The target is a DUF5689 domain-containing protein from Bacteroidota, possibly a single domain of it: MKKFFILPIGMLFFLYSCDDKEPDAKPNIDLAAESLEFTMEKTGDFEGNVTLTGVVKNVGDAYRSNDGQQTIQLLEKPASGKSMVLVSKKFKDLDAGATLEIEHIVQSWRTSQEFPPSFILRISFDPDLYIDGNPQNDDSNAGNNSIERRGQEINELF

The binder is an antibody Fv that starts as: VH: EVQLQQSGGELAKPGASVKMSCKSSGYSLAFIDVHWAKQAAGAGLEWIGYIDPFTGKTAYNAAFKGKATLAADKSSSTAYMAAAALTSEDSAVYYCARDWEYGFDYWGQGTTLTVSS VL: DVLMTQAPLTLPVSLGDQASISCRSSQALRQYYSVAALEWYLQKPGQSPALLIYKVSERASGVPDRFSGSGSGTDFTLKISRVEAEDLGVYYCFQGGTASFTFGGGTKLEIK

Structure prediction before any mutation:
Amino acid sequence: MKKFFILPIGMLFFLYSCDDKEPDAKPNIDLAAESLEFTMEKTGDFEGNVTLTGVVKNVGDAYRSNDGQQTIQLLEKPASGKSMVLVSKKFKDLDAGATLEIEHIVQSWRTSQEFPPSFILRISFDPDLYIDGNPQNDDSNAGNNSIERRGQEINELF
Amino acid sequence: EVQLQQSGGELAKPGASVKMSCKSSGYSLAFIDVHWAKQAAGAGLEWIGYIDPFTGKTAYNAAFKGKATLAADKSSSTAYMAAAALTSEDSAVYYCARDWEYGFDYWGQGTTLTVSS
Amino acid sequence: DVLMTQAPLTLPVSLGDQASISCRSSQALRQYYSVAALEWYLQKPGQSPALLIYKVSERASGVPDRFSGSGSGTDFTLKISRVEAEDLGVYYCFQGGTASFTFGGGTKLEIK
């Protein structure tokens, strides 16, 4: 392992290296729902197919876990009632600064629909996760685990 | 292993109040809604309401507004239901359950409330 | 609120029979682009309810494939292809598609 000290223009980015001893340090796990984007393929003046694209980013230390303990989800949230999963994607590991993407096509979107649903990008964790003794899968910041966007915003793409 | 352990049975007089608990283990309470249901003897299940333990937000069946109050304490992994102004019609088994995204995948064992007549 | 009506109220069967339980809602249970929030629960004698089916037709973990759910709109059905003794109890449908959630009245599956 090599040590480098470079301080370009007040940034401390990319410059750390360390001679590491193996302490029982607790990592800062922070996975974030980074963006939820809508794109449109029109099939008519007031109708089209909408691609929902969600991006999750690890904004903390490296995330390490087991299969089946976590997913990225896109959900439909109606005006009332439960939010319902449209699609989910399992993941296990996510390096610091890395992203995961999830995509779903909403077919036959119509601008005339009354009370269109909202859509949610969410990181969902198996409840067992926090007691398995693995510090590399304990997300410390639940406040950034989801993004919600209103379905009315899709009508602006027409 | 996920468990919801409910507090023991309660005997109460009319007009009293009761507070029952639902202790979660094997998962983080902060991330999963807790729902409550009532089942009177010989009767079906009746949804009371839920609490989001992270935000403290609640919603109630209109029949239980003013009767039931839901709370959660993330630090002790415990959800609570209080019921006030008890009558014999409140005698029932009360269940807590967690909402597994789409359904109640784990339930407590039930707390029996008996209100003397 | 949405009323959930089950039929029959009592369903006597012989072991090995096929069983079919109906659940009807007073209004359509649908999201615009996802499957309805419609679930089935079994309460065996002396036990807490247990989840069988979610999203109309998805079996919960550990539920045998002799259980199947179907339906849309206002009409939903739970089927058991071959009834076993462990299947006896009261079946409830449940809807989570409105602001106030609702159980059906229950169907007791029992031996003739």

The site spans several target strands, the loop from P78 to S83, and a helical patch at P127. Numbering is sequential along each chain. Binder residues are marked VH or VL, and unmarked residues belong to the target. Every structure and binding outcome here is computed rather than measured.

Q: The first mutant is VL A36K+F101R. VL A36 grazes M84, and VL F101 rests against K82. What happens to predicted affinity?

A: It falls sharply, and the starting design remains the running best. No reliable pose emerges. Two new positive charges near K82 may be repelled, though neither mutation is tested alone.

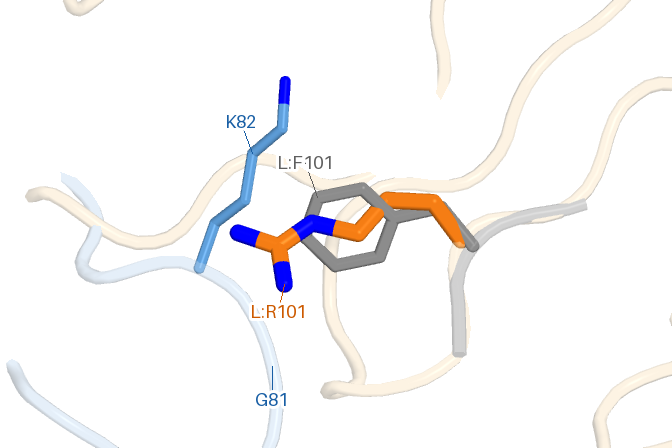
VL F101R laid onto the earlier pose near G81 and K82, with the old side chain gray, the new one orange and target residues blue. In every panel, a dashed line is a polar contact in that particular model; the text goes by what most predictions agree on, which may be fewer bonds.

Q: In VL G97A+T98H, both original residues lightly brush S80 and G81. Would the pair disrupt binding?

A: No, predicted binding improves, and this becomes the running best. Both new residues still only skim the loop. Elsewhere, VH F54 gains contact with G143 and VH E101 with V85, while some hydrogen bonds disappear. These contacts do not clearly explain the gain.

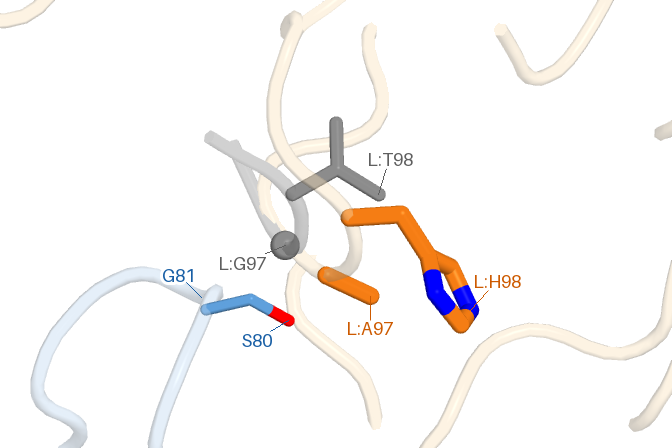
VL G97A+T98H beside S80 and G81.

Q: VH W100F + VL F101L shrinks two aromatic residues, the first lying against S124 and the second against G81 and K82. Does the target get a stronger partner?

A: No, a weaker one is predicted, so the running best stands. VH F100 still meets S124, but VL L101 loses K82 and scarcely reaches G81. A flat ring may cover this loop better than leucine does, although the lost tryptophan could also matter.

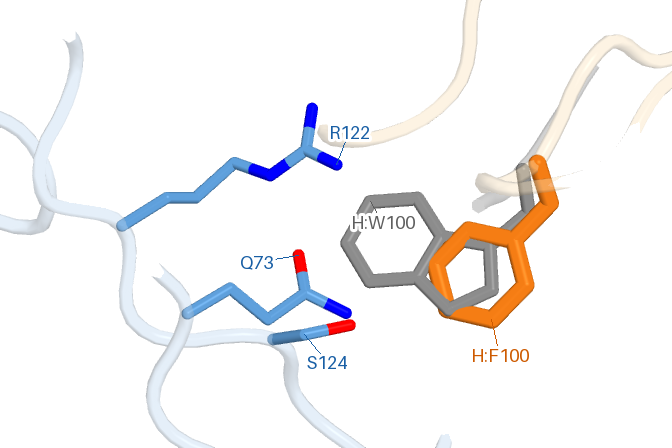
VH W100F with Q73, R122 and S124.

Q: VH E101S+Y102D replaces a glutamate that hydrogen-bonds to Q73 and touches V85, and a tyrosine that grazes S88. What is the consequence for binding?

A: Predicted binding is enhanced, and both mutations are kept. VH S101 sits loosely among L75, S83, M84, V85 and R122, while VH D102 lies against V85. The bond to Q73 appears dispensable, but the contacts give no clear reason for the improvement.

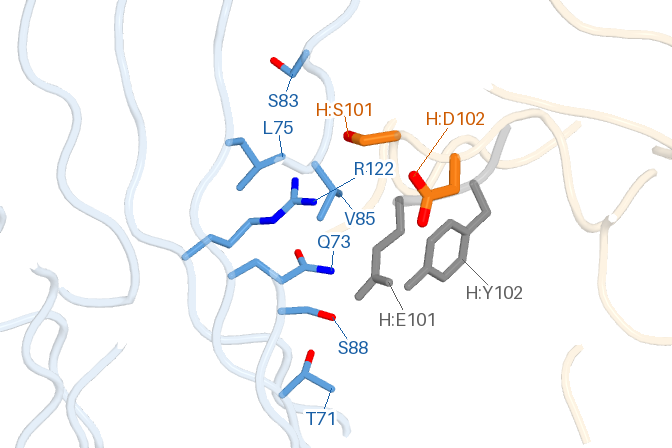
VH E101S+Y102D among Q73, L75, V85, S88 and R122.

Q: Next comes VH F31S + VL V35G+A99R. VH F31 touches A142 and N145, VL V35 brushes M84, and VL A99 shares a backbone hydrogen bond with S80. What does this do to affinity?

A: It raises predicted affinity, and all three carry forward. VH S31 contacts R122 and hydrogen-bonds to it through its own backbone. VL R99 keeps the S80 bond, lies along that residue and adds a bond to the A79 backbone, while VL G35 still only brushes M84. The new hydrogen bonds plausibly help, with arginine's reach suiting the exposed loop backbone, but the credit cannot be divided.

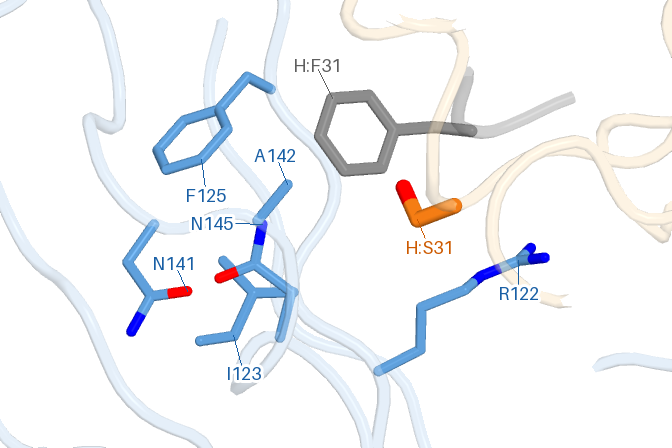
VH F31S near R122, A142 and N145.

Q: VH F54R + VL E58N changes a phenylalanine resting on G143 and a glutamate with no lasting target contact. Would binding be disrupted?

A: No, it is predicted to strengthen, and this mutant becomes the running best. VH R54 forms a salt bridge with E148 and a hydrogen bond to S146, while VL N58 stays out of contact. These polar bonds probably outweigh the arginine's closeness to the positive K77, though it is not tested alone.

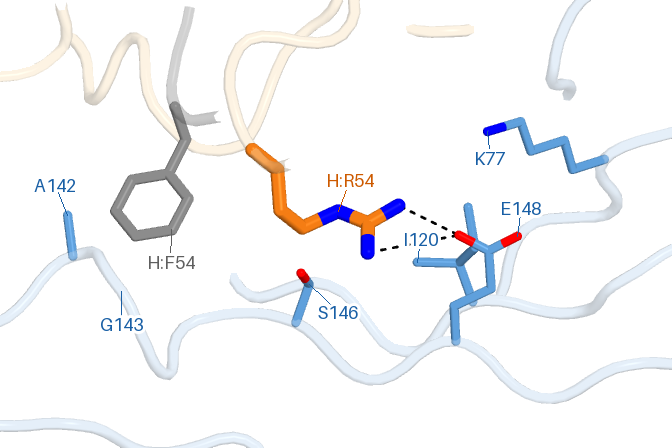
VH F54R with K77, G143, S146 and E148.

Q: Consider VH G26L + VL S34I. VH G26 skims F125, P127 and Y130. VL S34 hydrogen-bonds to E76 through both backbone and side chain, and nestles against E76, M84 and L86. Is this a stronger partner?

A: No, it is predicted to be weaker and is dropped. VL I34 keeps the backbone bond and touches M84 and L86, but has no hydroxyl to offer E76, a likely cost. VH L26 only grazes F125 and I131.

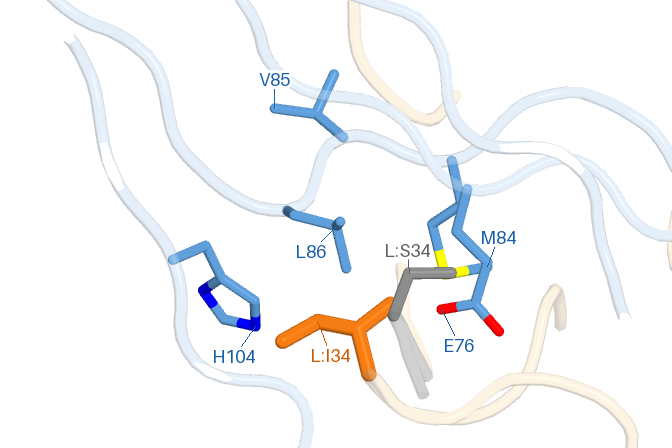
VL S34I beside E76, M84 and L86.

Q: VL S34L+G96E changes that same serine and a glycine whose backbone bonds to the backbone of K82. How does binding respond?

A: Predicted binding is greatly reduced, and neither mutation is kept. With no trustworthy pose, the reasons are inferred: leucine cannot make the side-chain bond to E76, and glutamate may crowd the K82 loop.

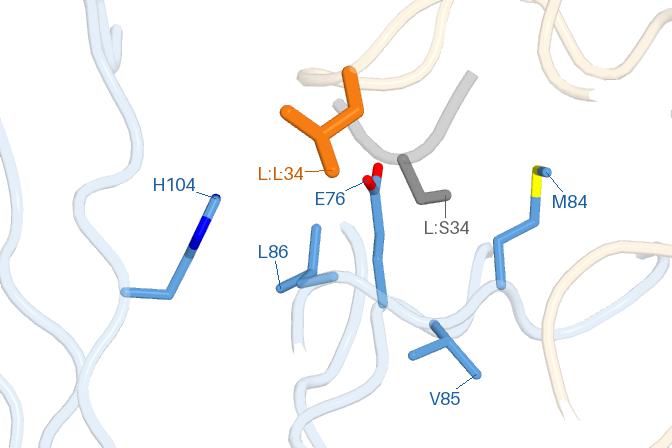
VL S34L with E76, M84 and L86.

Q: In VH G103S+Y106L + VL E39Q, the original glycine grazes K82, the tyrosine leans on P127, and the glutamate forms a salt bridge with K82. What happens to affinity?

A: Predicted affinity drops steeply, leaving the running best in place. The pose shifts, and none of the new residues holds a target contact. VH D102 picks up a salt bridge with K82, but VH S31 and VH S101 lose their bonds to R122. Neutralising a partner of K82 and losing the ring on P127 may both contribute.

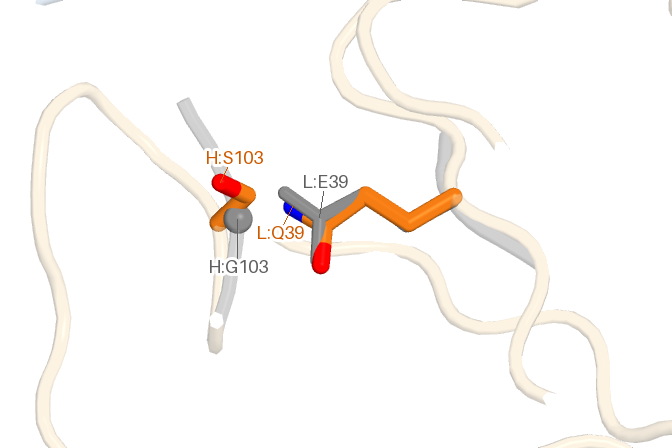
VL E39Q and VH G103S, with the old binder laid onto the new pose.

Q: VL Y33R+S34H replaces the serine at E76 and its neighbouring tyrosine. That tyrosine lies against E76, V106, W109 and P117, hydrogen-bonds to Q113, and bonds to E76 through its backbone. Would this disrupt binding?

A: Yes, severely in the prediction, and the mutant is set aside. VL R33 gains a salt bridge with E76 and keeps V106, but loses W109, P117 and Q113. VL H34 retains the serine's packing without its hydrogen bonds. A salt bridge seems a poor exchange for aromatic packing and those bonds.

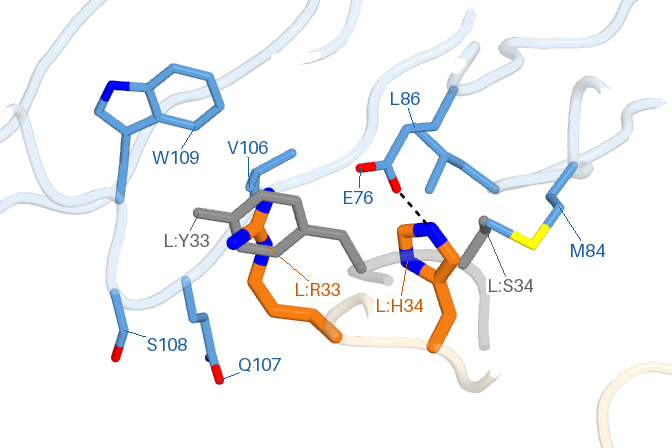
VL Y33R+S34H among E76, M84, L86, V106 and W109.

Q: VH S31D+Y106I + VL R30S alters the serine bonded to R122, the tyrosine on P127, and an arginine with no stable contact. Does it beat the running best as a partner?

A: No, modelled binding is weaker, so nothing carries forward. Despite its complementary charge, VH D31 only skims R122, A142 and N145. VH I106 loses P127, and VL S30 remains out of contact. The looser hold on R122 and P127 may account for the decline.

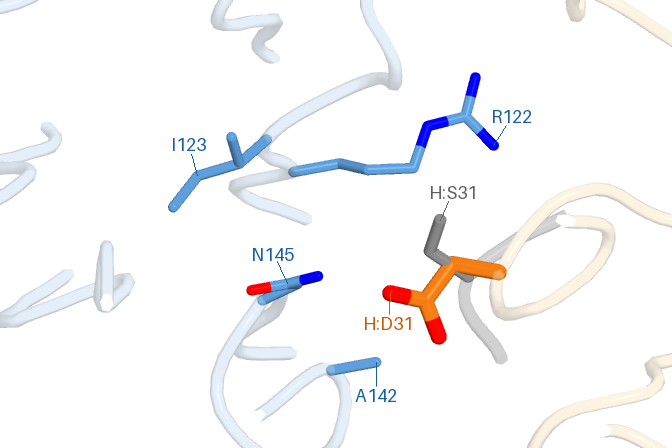
VH S31D near R122, A142 and N145.

Q: VH R54Y + VL Y33Q+R99K changes the arginine bonded to S146 and E148, the tyrosine against W109 and P117, and the arginine bonded to A79 and S80. What follows for binding?

A: Much weaker binding is predicted, and the running best holds. VH Y54 trades its bonds for contacts with A142 and G143, including a bond to the G143 backbone. VL Q33 keeps E76 and V106 and bonds to the Q107 backbone, but loses W109, P117 and Q113. VL K99 keeps S80 and loses A79. Any of these could matter, though both replacements of VL Y33 give up the same patch, suggesting that its ring is valuable.

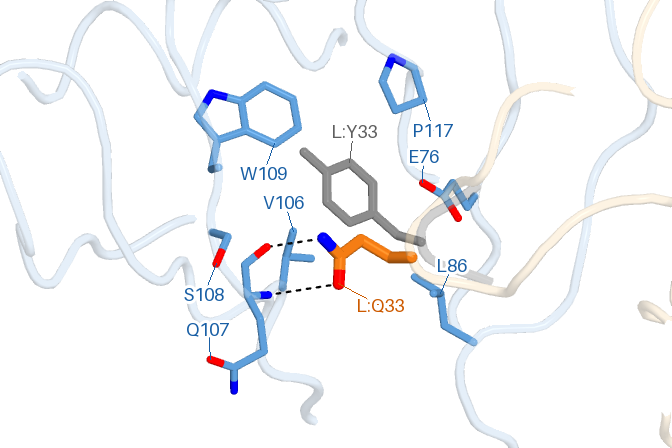
VL Y33Q with E76, V106, Q107, W109 and P117.

Q: VH Y106K + VL G35K puts lysines in place of the tyrosine on P127 and a glycine brushing M84. What does that do to affinity?

A: It lowers predicted affinity, and both are discarded. VL K35 still only brushes M84, while VH K106 loses P127, as leucine and isoleucine do. Aromatic rings stack well against proline, which may explain the pattern, although each of these mutants carries other changes.

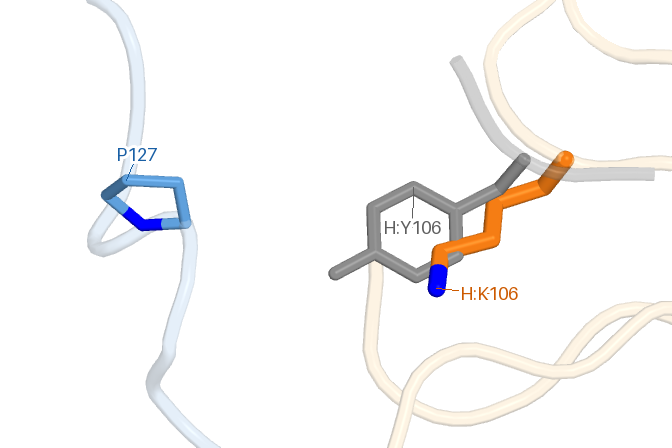
VH Y106K beside P127.

Q: In VH S101F + VL Y32M, the original serine touches M84 and hydrogen-bonds to R122, and the tyrosine covers P78, G81 and M84. Would binding be disrupted?

A: No, predicted binding is about the same, and the running best is retained. VH F101 loses the R122 bond but lies against L75, S83, M84 and R122 and makes a backbone bond with V85. VL M32 contacts E76, P78 and M84. Elsewhere, VH S31 and VL R99 lose bonds to R122 and A79 respectively, so gains and losses may cancel.

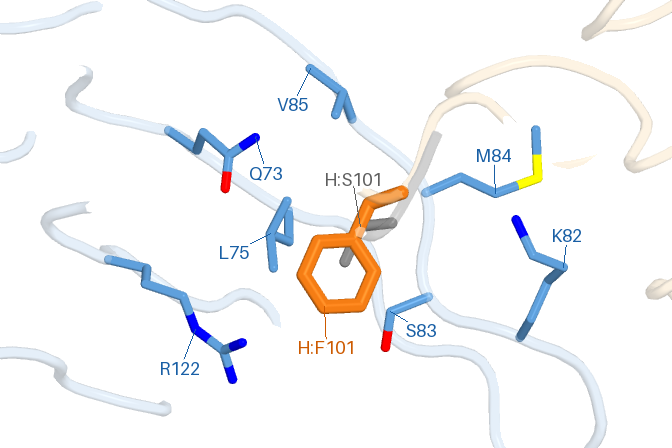
VH S101F among L75, S83, M84, V85 and R122.

The best design overall carries VH F31S+F54R+E101S+Y102D and VL V35G+E58N+G97A+T98H+A99R, and is predicted to bind far better than the start, with a confidently modelled interface: VH: EVQLQQSGGELAKPGASVKMSCKSSGYSLASIDVHWAKQAAGAGLEWIGYIDPRTGKTAYNAAFKGKATLAADKSSSTAYMAAAALTSEDSAVYYCARDWSDGFDYWGQGTTLTVSS VL: DVLMTQAPLTLPVSLGDQASISCRSSQALRQYYSGAALEWYLQKPGQSPALLIYKVSNRASGVPDRFSGSGSGTDFTLKISRVEAEDLGVYYCFQGAHRSFTFGGGTKLEIK

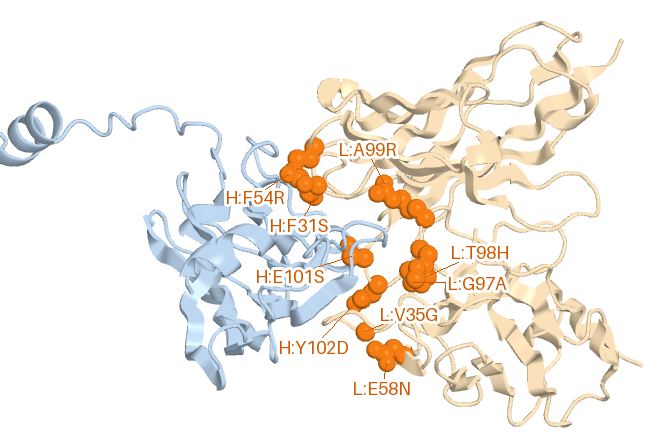
The final complex, with the target pale blue, the binder pale orange and the mutated side chains as orange spheres.

The predictions favor a binder that surrounds K82, with acids at VH 99 and VL 39, a glycine backbone at VL 96 and an aromatic ring at VL 101. They also favor tyrosine at VL 33 against V106, W109 and P117, a small hydroxyl at VL 34 for E76, and tyrosine at VH 106 on P127. Arginines at VH 54 and VL 99 reach E148 and the A79 backbone, and serine at VH 31 suits R122. VH 101 appears to accept either serine or phenylalanine.

The predictions disfavor adding positive charge beside K82, removing its acidic partner at VL 39, enlarging VL 34, or giving up the rings at VL 33, VL 101 and VH 106. Because every mutant combines mutations, each of these preferences remains an inference.